Design review: a minibinder against a Bacillaceae ABM domain-containing protein

The site on this ABM domain-containing protein from Bacillaceae posed a mixed chemical problem. Aliphatic and aromatic side chains lay among acidic ones across helix, loop and strand, so a binder had to cover nonpolar surface while leaving polar groups with either water or a partner. Every binding effect described here was a prediction from computer-built interfaces, and neither structures nor outcomes were measured.

Target sequence: MVVEHAMLIIKKELVEEFIKTINEAFPILSSSEGYLSHKLLRNKENPTQFILVVNWRNLEDHLDGFVGSAKFKKWDSILSRFYDSYPNVLHYTEVTYWV

Starting binder, 88 residues: SEEKRRELIRLIEEYIEALREAARKDPKLARELKQDIAKMERFKELVKRGDRRGAKRAYRAFLNILANRPIARDVKFEIADVGRELLL

Folding the sequences together gives this model.
Amino acid sequence: MVVEHAMLIIKKELVEEFIKTINEAFPILSSSEGYLSHKLLRNKENPTQFILVVNWRNLEDHLDGFVGSAKFKKWDSILSRFYDSYPNVLHYTEVTYWV
Amino acid sequence: SEEKRRELIRLIEEYIEALREAARKDPKLARELKQDIAKMERFKELVKRGDRRGAKRAYRAFLNILANRPIARDVKFEIADVGRELLL
């Protein structure tokens, strides 16, 4: 499992419309093979910043399967007008502790 | 195919030119775009050599740029399409 962490910085005047629009766009993301789940987080200190967290089966499903596909082109075409800067996207694996 | 390989090289060259122009127009992006240009030059080189494993790794690095960067959207999506067909 790989965790996508996308920092989204949204134009101040468009934040409320962004929230509505991205919620309507989530089916595009969730239809991608290897998508597992997502959550959208809003930064309390800087409320124009969001983090989209997406759990993927593996890295290839996100990059090769979604980003390299027509689904991502549609996703980007719907959402890009809201961005104050383009997303900062990183990939993580969970660190676990022995108990 | 050789036709797709030549097409991919041409698209990568077009994208590199767009990145250079964007770096000239917006100095605060220039540092980040210089790194993107270097990655795309390497991608082009690996495609030209026919190094399929190397080109596939570079294609995946390009997809990460596509997810992260603001520049030349149409050309980037064309690279994604041709690269998928050729390398995946």

The starting binder met the target mainly through its third and fourth helices and the loop between them. Each variant was made from the working design, meaning the best one up to that point, and was compared with it. All changes were in the binder.

1. The first variant changed R to Q at position 73 and A to F at position 80, both in helix 4. R73 had formed a salt bridge with target D76 and a hydrogen bond with target S80, while A80 had grazed target G68. The predicted effect was strongly negative. No reliable binding arrangement emerged, and either the lost charge or the added bulk could have been responsible.

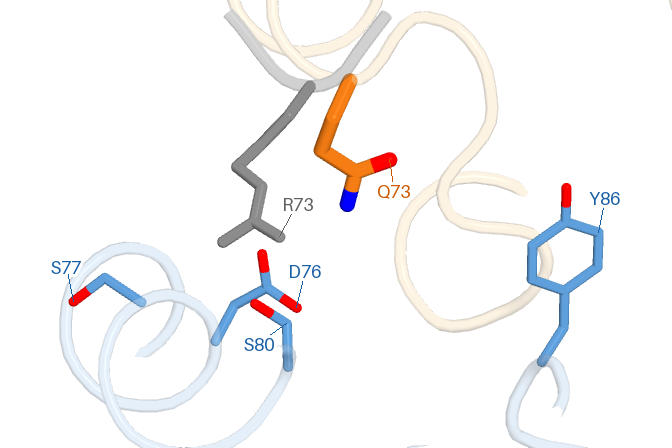
R to Q at position 73, with the old side chain gray, the new one orange, and target D76, S77, S80 and Y86 blue. The close-ups each come from a single predicted structure, whose polar contacts are dashed; the text goes by what most predictions agree on, which may be fewer bonds.

2. Helix 3 received R to N at position 60 and L to W at position 63. R60 had lain against target E60 and L63 and paired with target D64, and binder L63 had touched target L63 and V67. By the model, this variant was far less likely to bind. Its placement was uncertain. Asparagine cannot supply a salt bridge, and tryptophan may have been too large.

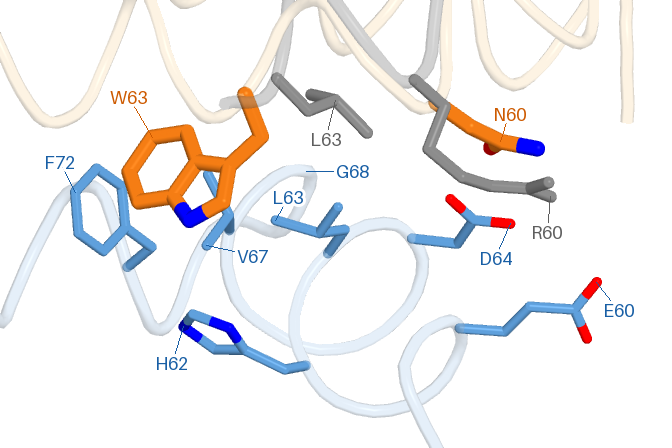
L to W at position 63 and R to N at position 60, laid onto the earlier design's pose, with target E60, H62, L63, D64, V67, G68 and F72.

3. L to Y at position 63 came with N to R at position 68. The leucine had rested on target L63 and V67, and N68, also in helix 3, had touched target V89 and hydrogen-bonded to its backbone. The pair had a large negative predicted effect. The model could not settle the complex, perhaps because neither larger side chain fitted the available space.

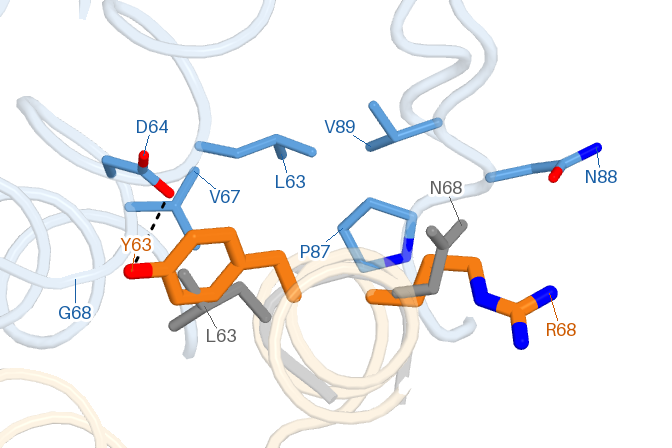
L to Y at position 63 and N to R at position 68, near target L63, V67, N88 and V89.

4. This variant combined L to M at position 63 with L to Y at position 88. The first leucine had contacted target L63 and V67, and the second, at the binder's C terminus, had contacted target D64. Binding became less likely, by the model. Without a dependable structure, the cost could not be traced to either change.

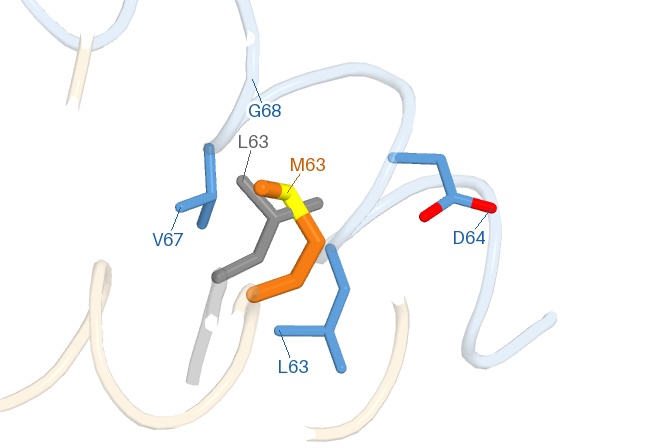
L to M at position 63, with target L63, D64, V67 and G68.

5. The changes were L to W at position 66, in helix 3, and R to Q at position 69, in the following loop. L66 had met target V67 and F72, whereas R69 had only brushed target Y86. The predicted effect was negative. Q69 settled against target Y86, but W66 kept only target F72, suggesting that the broad ring fitted this nonpolar patch less well.

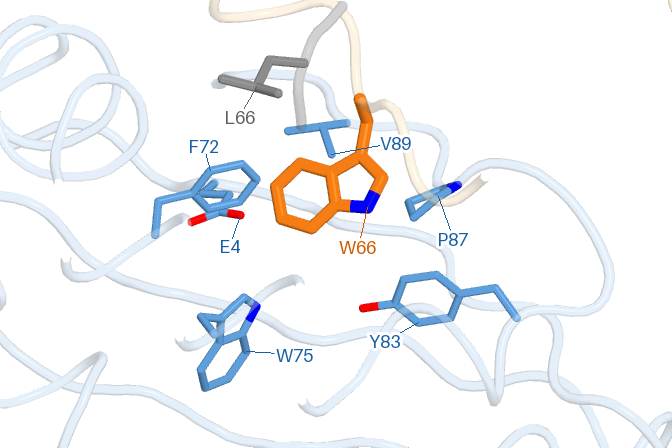
L to W at position 66, with the old binder laid onto the new pose, near target F72, W75, Y83, P87 and V89.

6. The same sites took L to D at position 66 and R to I at position 69, replacing the leucine on target V67 and F72 and the arginine skimming target Y86. The model made this variant much less likely to bind. It gave no trustworthy pose, and the cost of burying a carboxylate against nonpolar groups was a plausible cause.

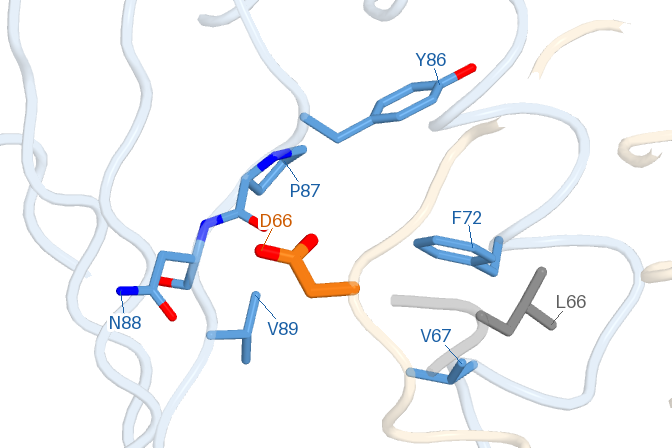
L to D at position 66, laid onto the earlier design's pose, with target V67, F72, Y86 and V89.

7. R to L at position 60 accompanied L to Y at position 63. The arginine had bridged to target D64 and touched target E60 and L63, and the leucine had covered target L63 and V67. The predicted effect was sharply negative. The binder could not be placed with confidence, possibly reflecting a lost charge pair, crowding by the ring, or both.

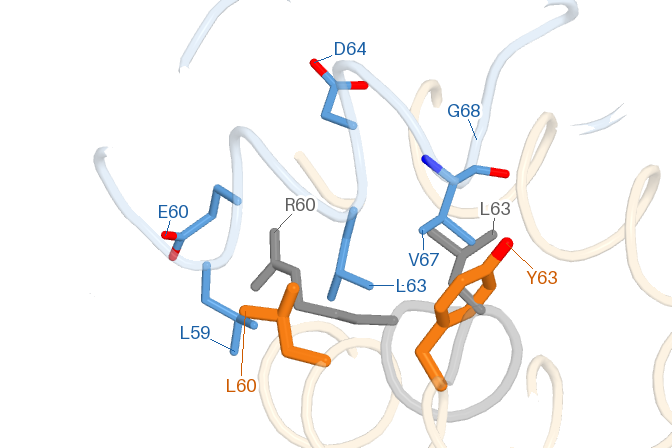
L to Y at position 63 and R to L at position 60, beside target E60, L63, D64 and V67.

8. Next came D to M at position 81 and L to F at position 88. D81, in helix 4, had no consistent target partner, and L88 had leaned on target D64. This variant was less likely to bind, by the model. Neither new residue held a contact, although binder L63 reached target D64. The loss of terminal packing may have mattered.

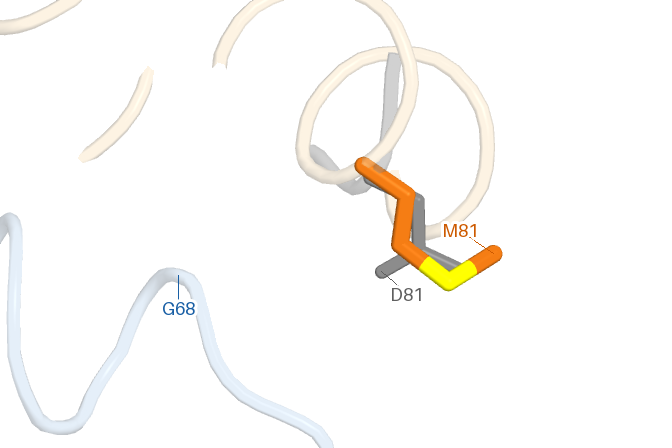
D to M at position 81, with target G68.

9. Y to F at position 15, in helix 1, was paired with A to L at position 67, in helix 3. Y15 had made no lasting target contact, and A67 had touched target V67. The predicted effect was strongly positive, and both changes entered the working design. L67 spanned target V67, F72 and V89, while F15 remained unengaged. Binder P70 gained target P87 and binder R73 gained target S77, but binder L66 left target V67 and binder R84 lost its bond to the backbone of target D64. Fuller burial of nonpolar surface by leucine was the likeliest explanation, though the changes were not tested separately.

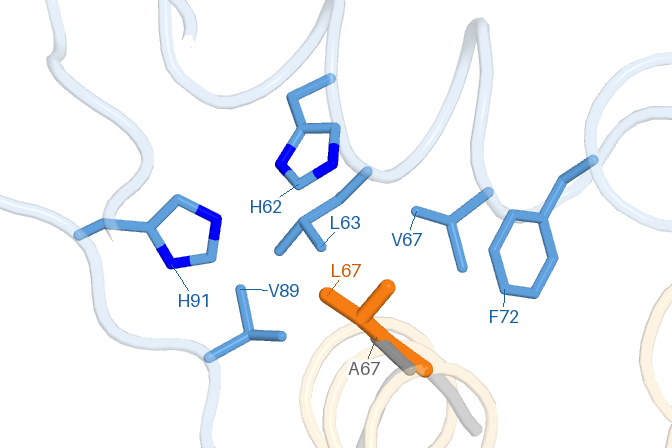
A to L at position 67, among target H62, L63, V67, F72, V89 and H91.

10. The variant carried I to F at position 71, in the loop, and F to Y at position 77, in helix 4. I71 had touched target Y86, and F77 had lain across target F72, K73 and D76. Together they had a negative predicted effect. F71 stayed on target Y86. Y77 hydrogen-bonded to target D76 while binder R73 lost its salt bridge there, so the hydroxyl may have competed for the carboxylate.

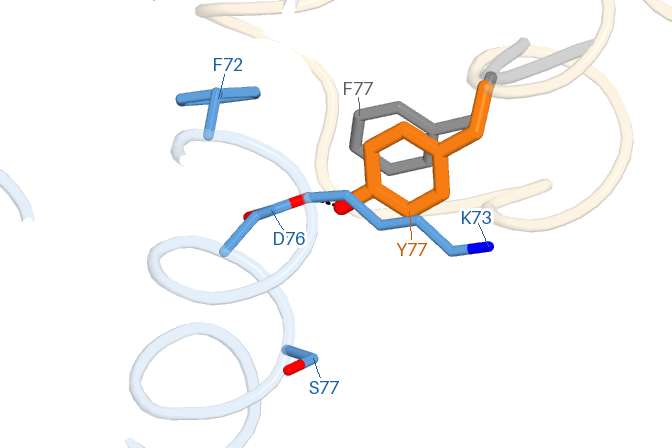
F to Y at position 77, with target F72, K73, D76 and S77.

11. L to A at position 67 was joined by L to Q at position 88. L67 had reached target V67, F72 and V89, and L88 had met target D64. By the model, binding was less likely. A67 retained only target V67 and Q88 had no stable partner, although binder L63 and L66 picked up target D64 and V67, respectively. This was consistent with a need for leucine's reach at position 67, but the terminal change could also have contributed.

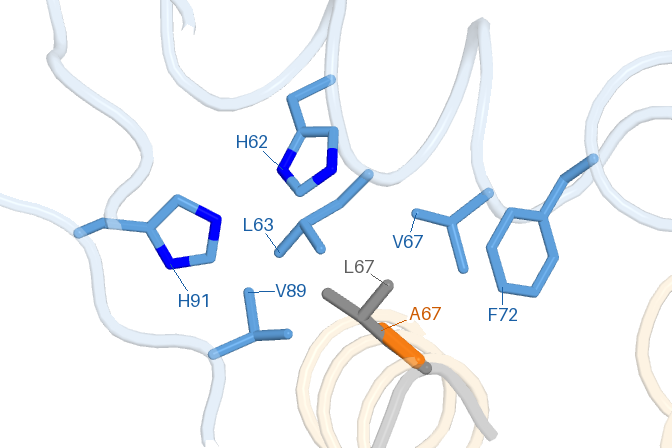
L to A at position 67, among target H62, L63, V67, F72, V89 and H91.

12. This pair was A to Y at position 22, in helix 1, and N to V at position 68. A22 had made glancing contact with target Y86, and N68 had bonded to the backbone of target V89. The predicted effect was large and negative. Y22 remained peripheral, and V68 touched target V89 without the hydrogen bond, which its side chain cannot form. Binder P70 and I71 lost target P87 and Y86, respectively, though binder R60 gained a salt bridge to target E60. The missing bond may have anchored this end of helix 3.

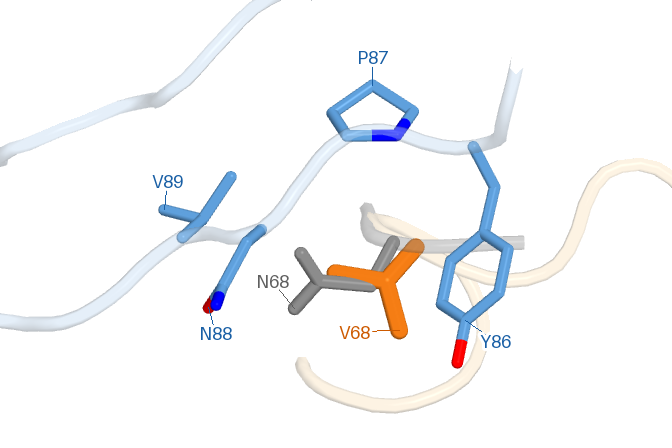
N to V at position 68, beside target Y86, P87, N88 and V89.

13. F to Y at position 77 was combined with L to K at position 88. F77 had covered target F72, K73 and D76, and L88 had touched target D64. The result was less likely to bind, by the model. K88 found no steady partner, and binder P70 gained target Y83. Y77 again bonded to target D76 as the salt bridge from binder R73 disappeared, strengthening the case for competition.

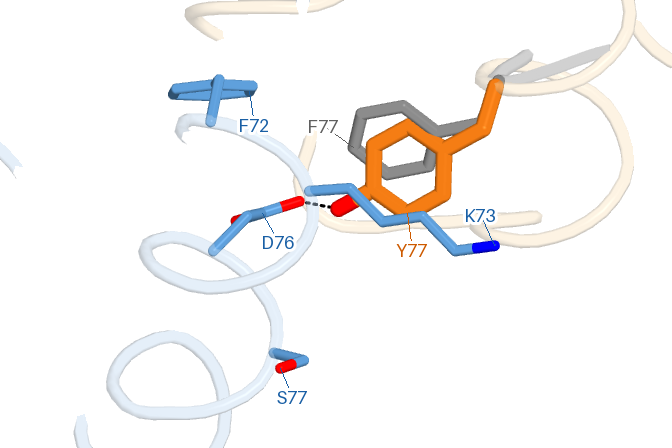
F to Y at position 77, near target F72, K73, D76 and S77.

14. The changes were R to T at position 73 and L to R at position 88. R73 had paired with target D76, bonded to the backbone of target K73 and touched target S77, while L88 had rested on target D64. The predicted effect was negative. Neither replacement engaged the target, and threonine was probably too short. New helix 3 contacts, including a salt bridge from binder R60 to target E60, apparently did not compensate.

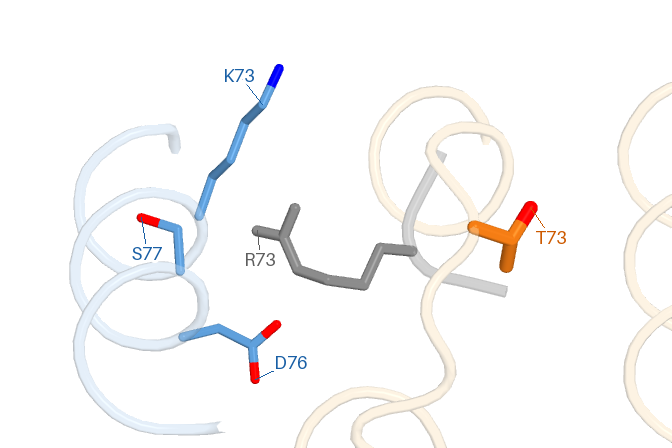
R to T at position 73, with target K73, D76 and S77.

15. N to Y at position 68 and F to Q at position 77 replaced the amide bonded to target V89 and the ring lying on target F72, K73 and D76. Binding was far less likely, by the model. No convincing complex formed, perhaps because a backbone hydrogen bond and aromatic packing were removed together.

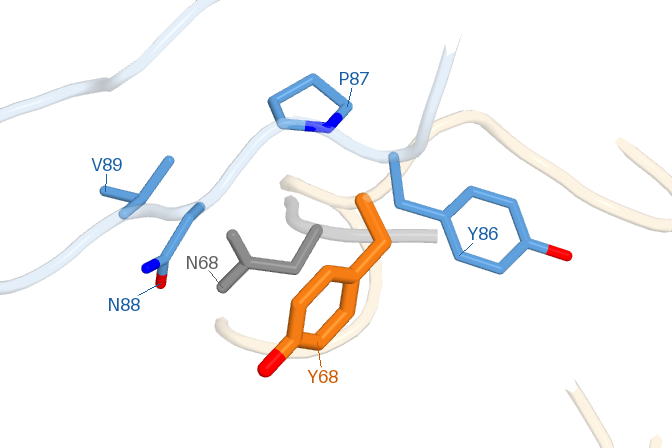
N to Y at position 68, beside target Y86, P87, N88 and V89.

16. N to I at position 64, in helix 3, came with P to N at position 70, in the loop. N64 had touched target L63, and P70 had met target Y86 and P87. The predicted effect was positive, and both changes joined the working design. I64 stayed on target L63 and N70 on target Y86. That tyrosine gained a hydrogen bond from binder K76 while losing binder L29, R69 and I71. Binder R60 and L63 also reached target E60 and G68, respectively. Isoleucine may have suited its nonpolar neighbour better, or removing proline may have let the loop adjust.

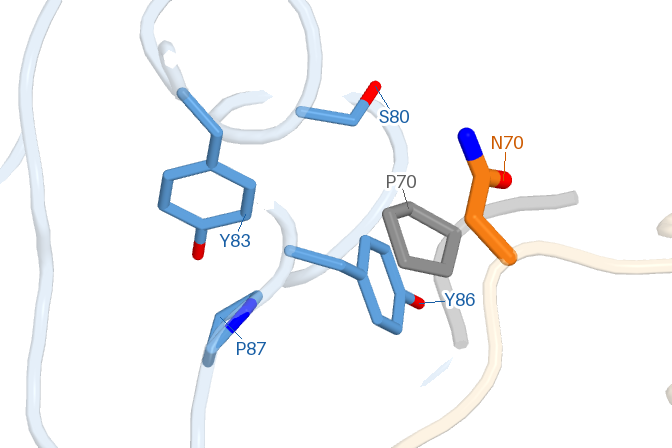
P to N at position 70, with target S80, Y83, Y86 and P87.

17. Helix 3 took Y to S at position 59 and L to S at position 67. Y59 had skimmed target G68, and L67 had spanned target V67, F72 and V89. A strongly negative effect was predicted. S59 held no contact, S67 kept only target V67, nearby packing shifted, and binder K76 lost its bond to target Y86. A small polar residue probably left the nonpolar patch poorly covered.

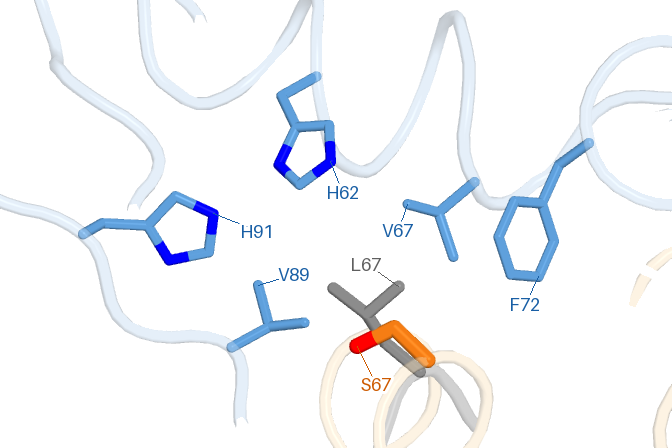
L to S at position 67, among target H62, V67, F72, V89 and H91.

18. Helix 4 took R to K at position 73 and A to L at position 80. R73 had paired with target D76, and A80 had scarcely reached target G68. This variant was much less likely to bind, by the model. Yet the lysine kept the salt bridge and bonded to target S80, L80 met target G68, and binder D81 paired with target K73. Binder R84 moved its backbone hydrogen bond from target D64 to G68. These contacts did not readily explain the loss.

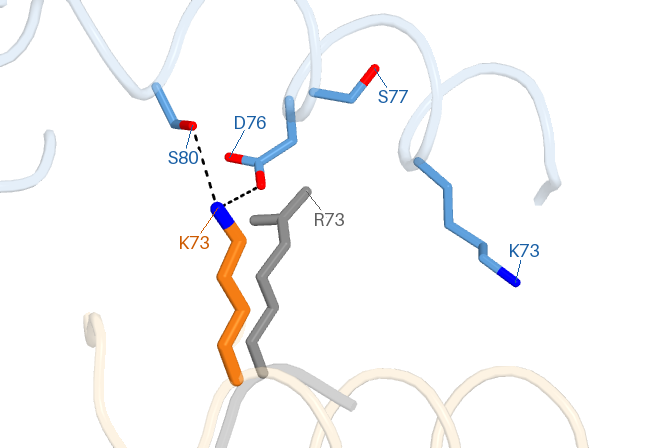
R to K at position 73, with target K73, D76, S77 and S80.

19. K to F at position 76, in helix 4, accompanied L to K at position 88. K76 had hydrogen-bonded to target Y86, and L88 had lain against target D64. The predicted effect was heavily negative. Neither new residue kept a contact. Binder R73 took up target Y86, binder N68 lost its packing against target V89, and binder R84 again switched from target D64 to G68, suggesting a less favorable seating of the binder.

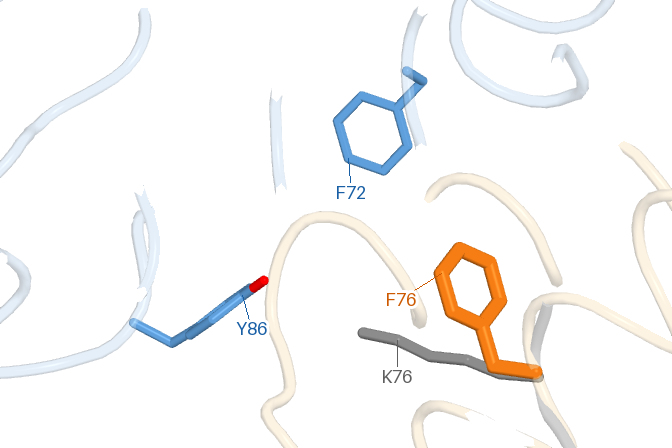
K to F at position 76, with target F72 and Y86.

The best design overall was variant 16, which carried Y to F at position 15, N to I at position 64, A to L at position 67 and P to N at position 70. By the model, it was far more likely to bind than the start, and its interface was predicted with confidence.

Final sequence: SEEKRRELIRLIEEFIEALREAARKDPKLARELKQDIAKMERFKELVKRGDRRGAKRAYRAFLIILLNRNIARDVKFEIADVGRELLL

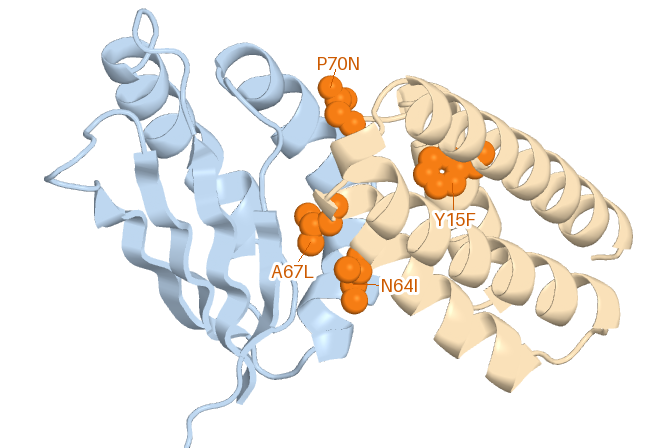
The whole final complex, with the target pale blue, the binder pale orange, and side chains that differ from the start as orange spheres.

The predictions favored medium-sized aliphatic side chains along helix 3. Binder L67 reached target V67, F72 and V89, while binder L63, I64 and L66 together covered target L63, V67, G68 and F72. Specific polar contacts surrounded this core: binder R60 and R73 paired with target D64 and D76, binder N68 and R84 bonded to the backbones of target V89 and D64, and binder K76 bonded to target Y86, which binder N70 also touched. Phenylalanine at position 77 and leucine at position 88 completed the preferred packing.

Because changes came in pairs, each single-position preference remained an inference. The predictions disfavored variants with aromatics or methionine at position 63, tryptophan or aspartate at 66, small residues at 67, tyrosine or glutamine at 77, or added bulk at 80. They also went against every tested replacement of binder R60, N68, R73, K76 or L88, including positive charges at position 88, despite the acidic target residue beside it.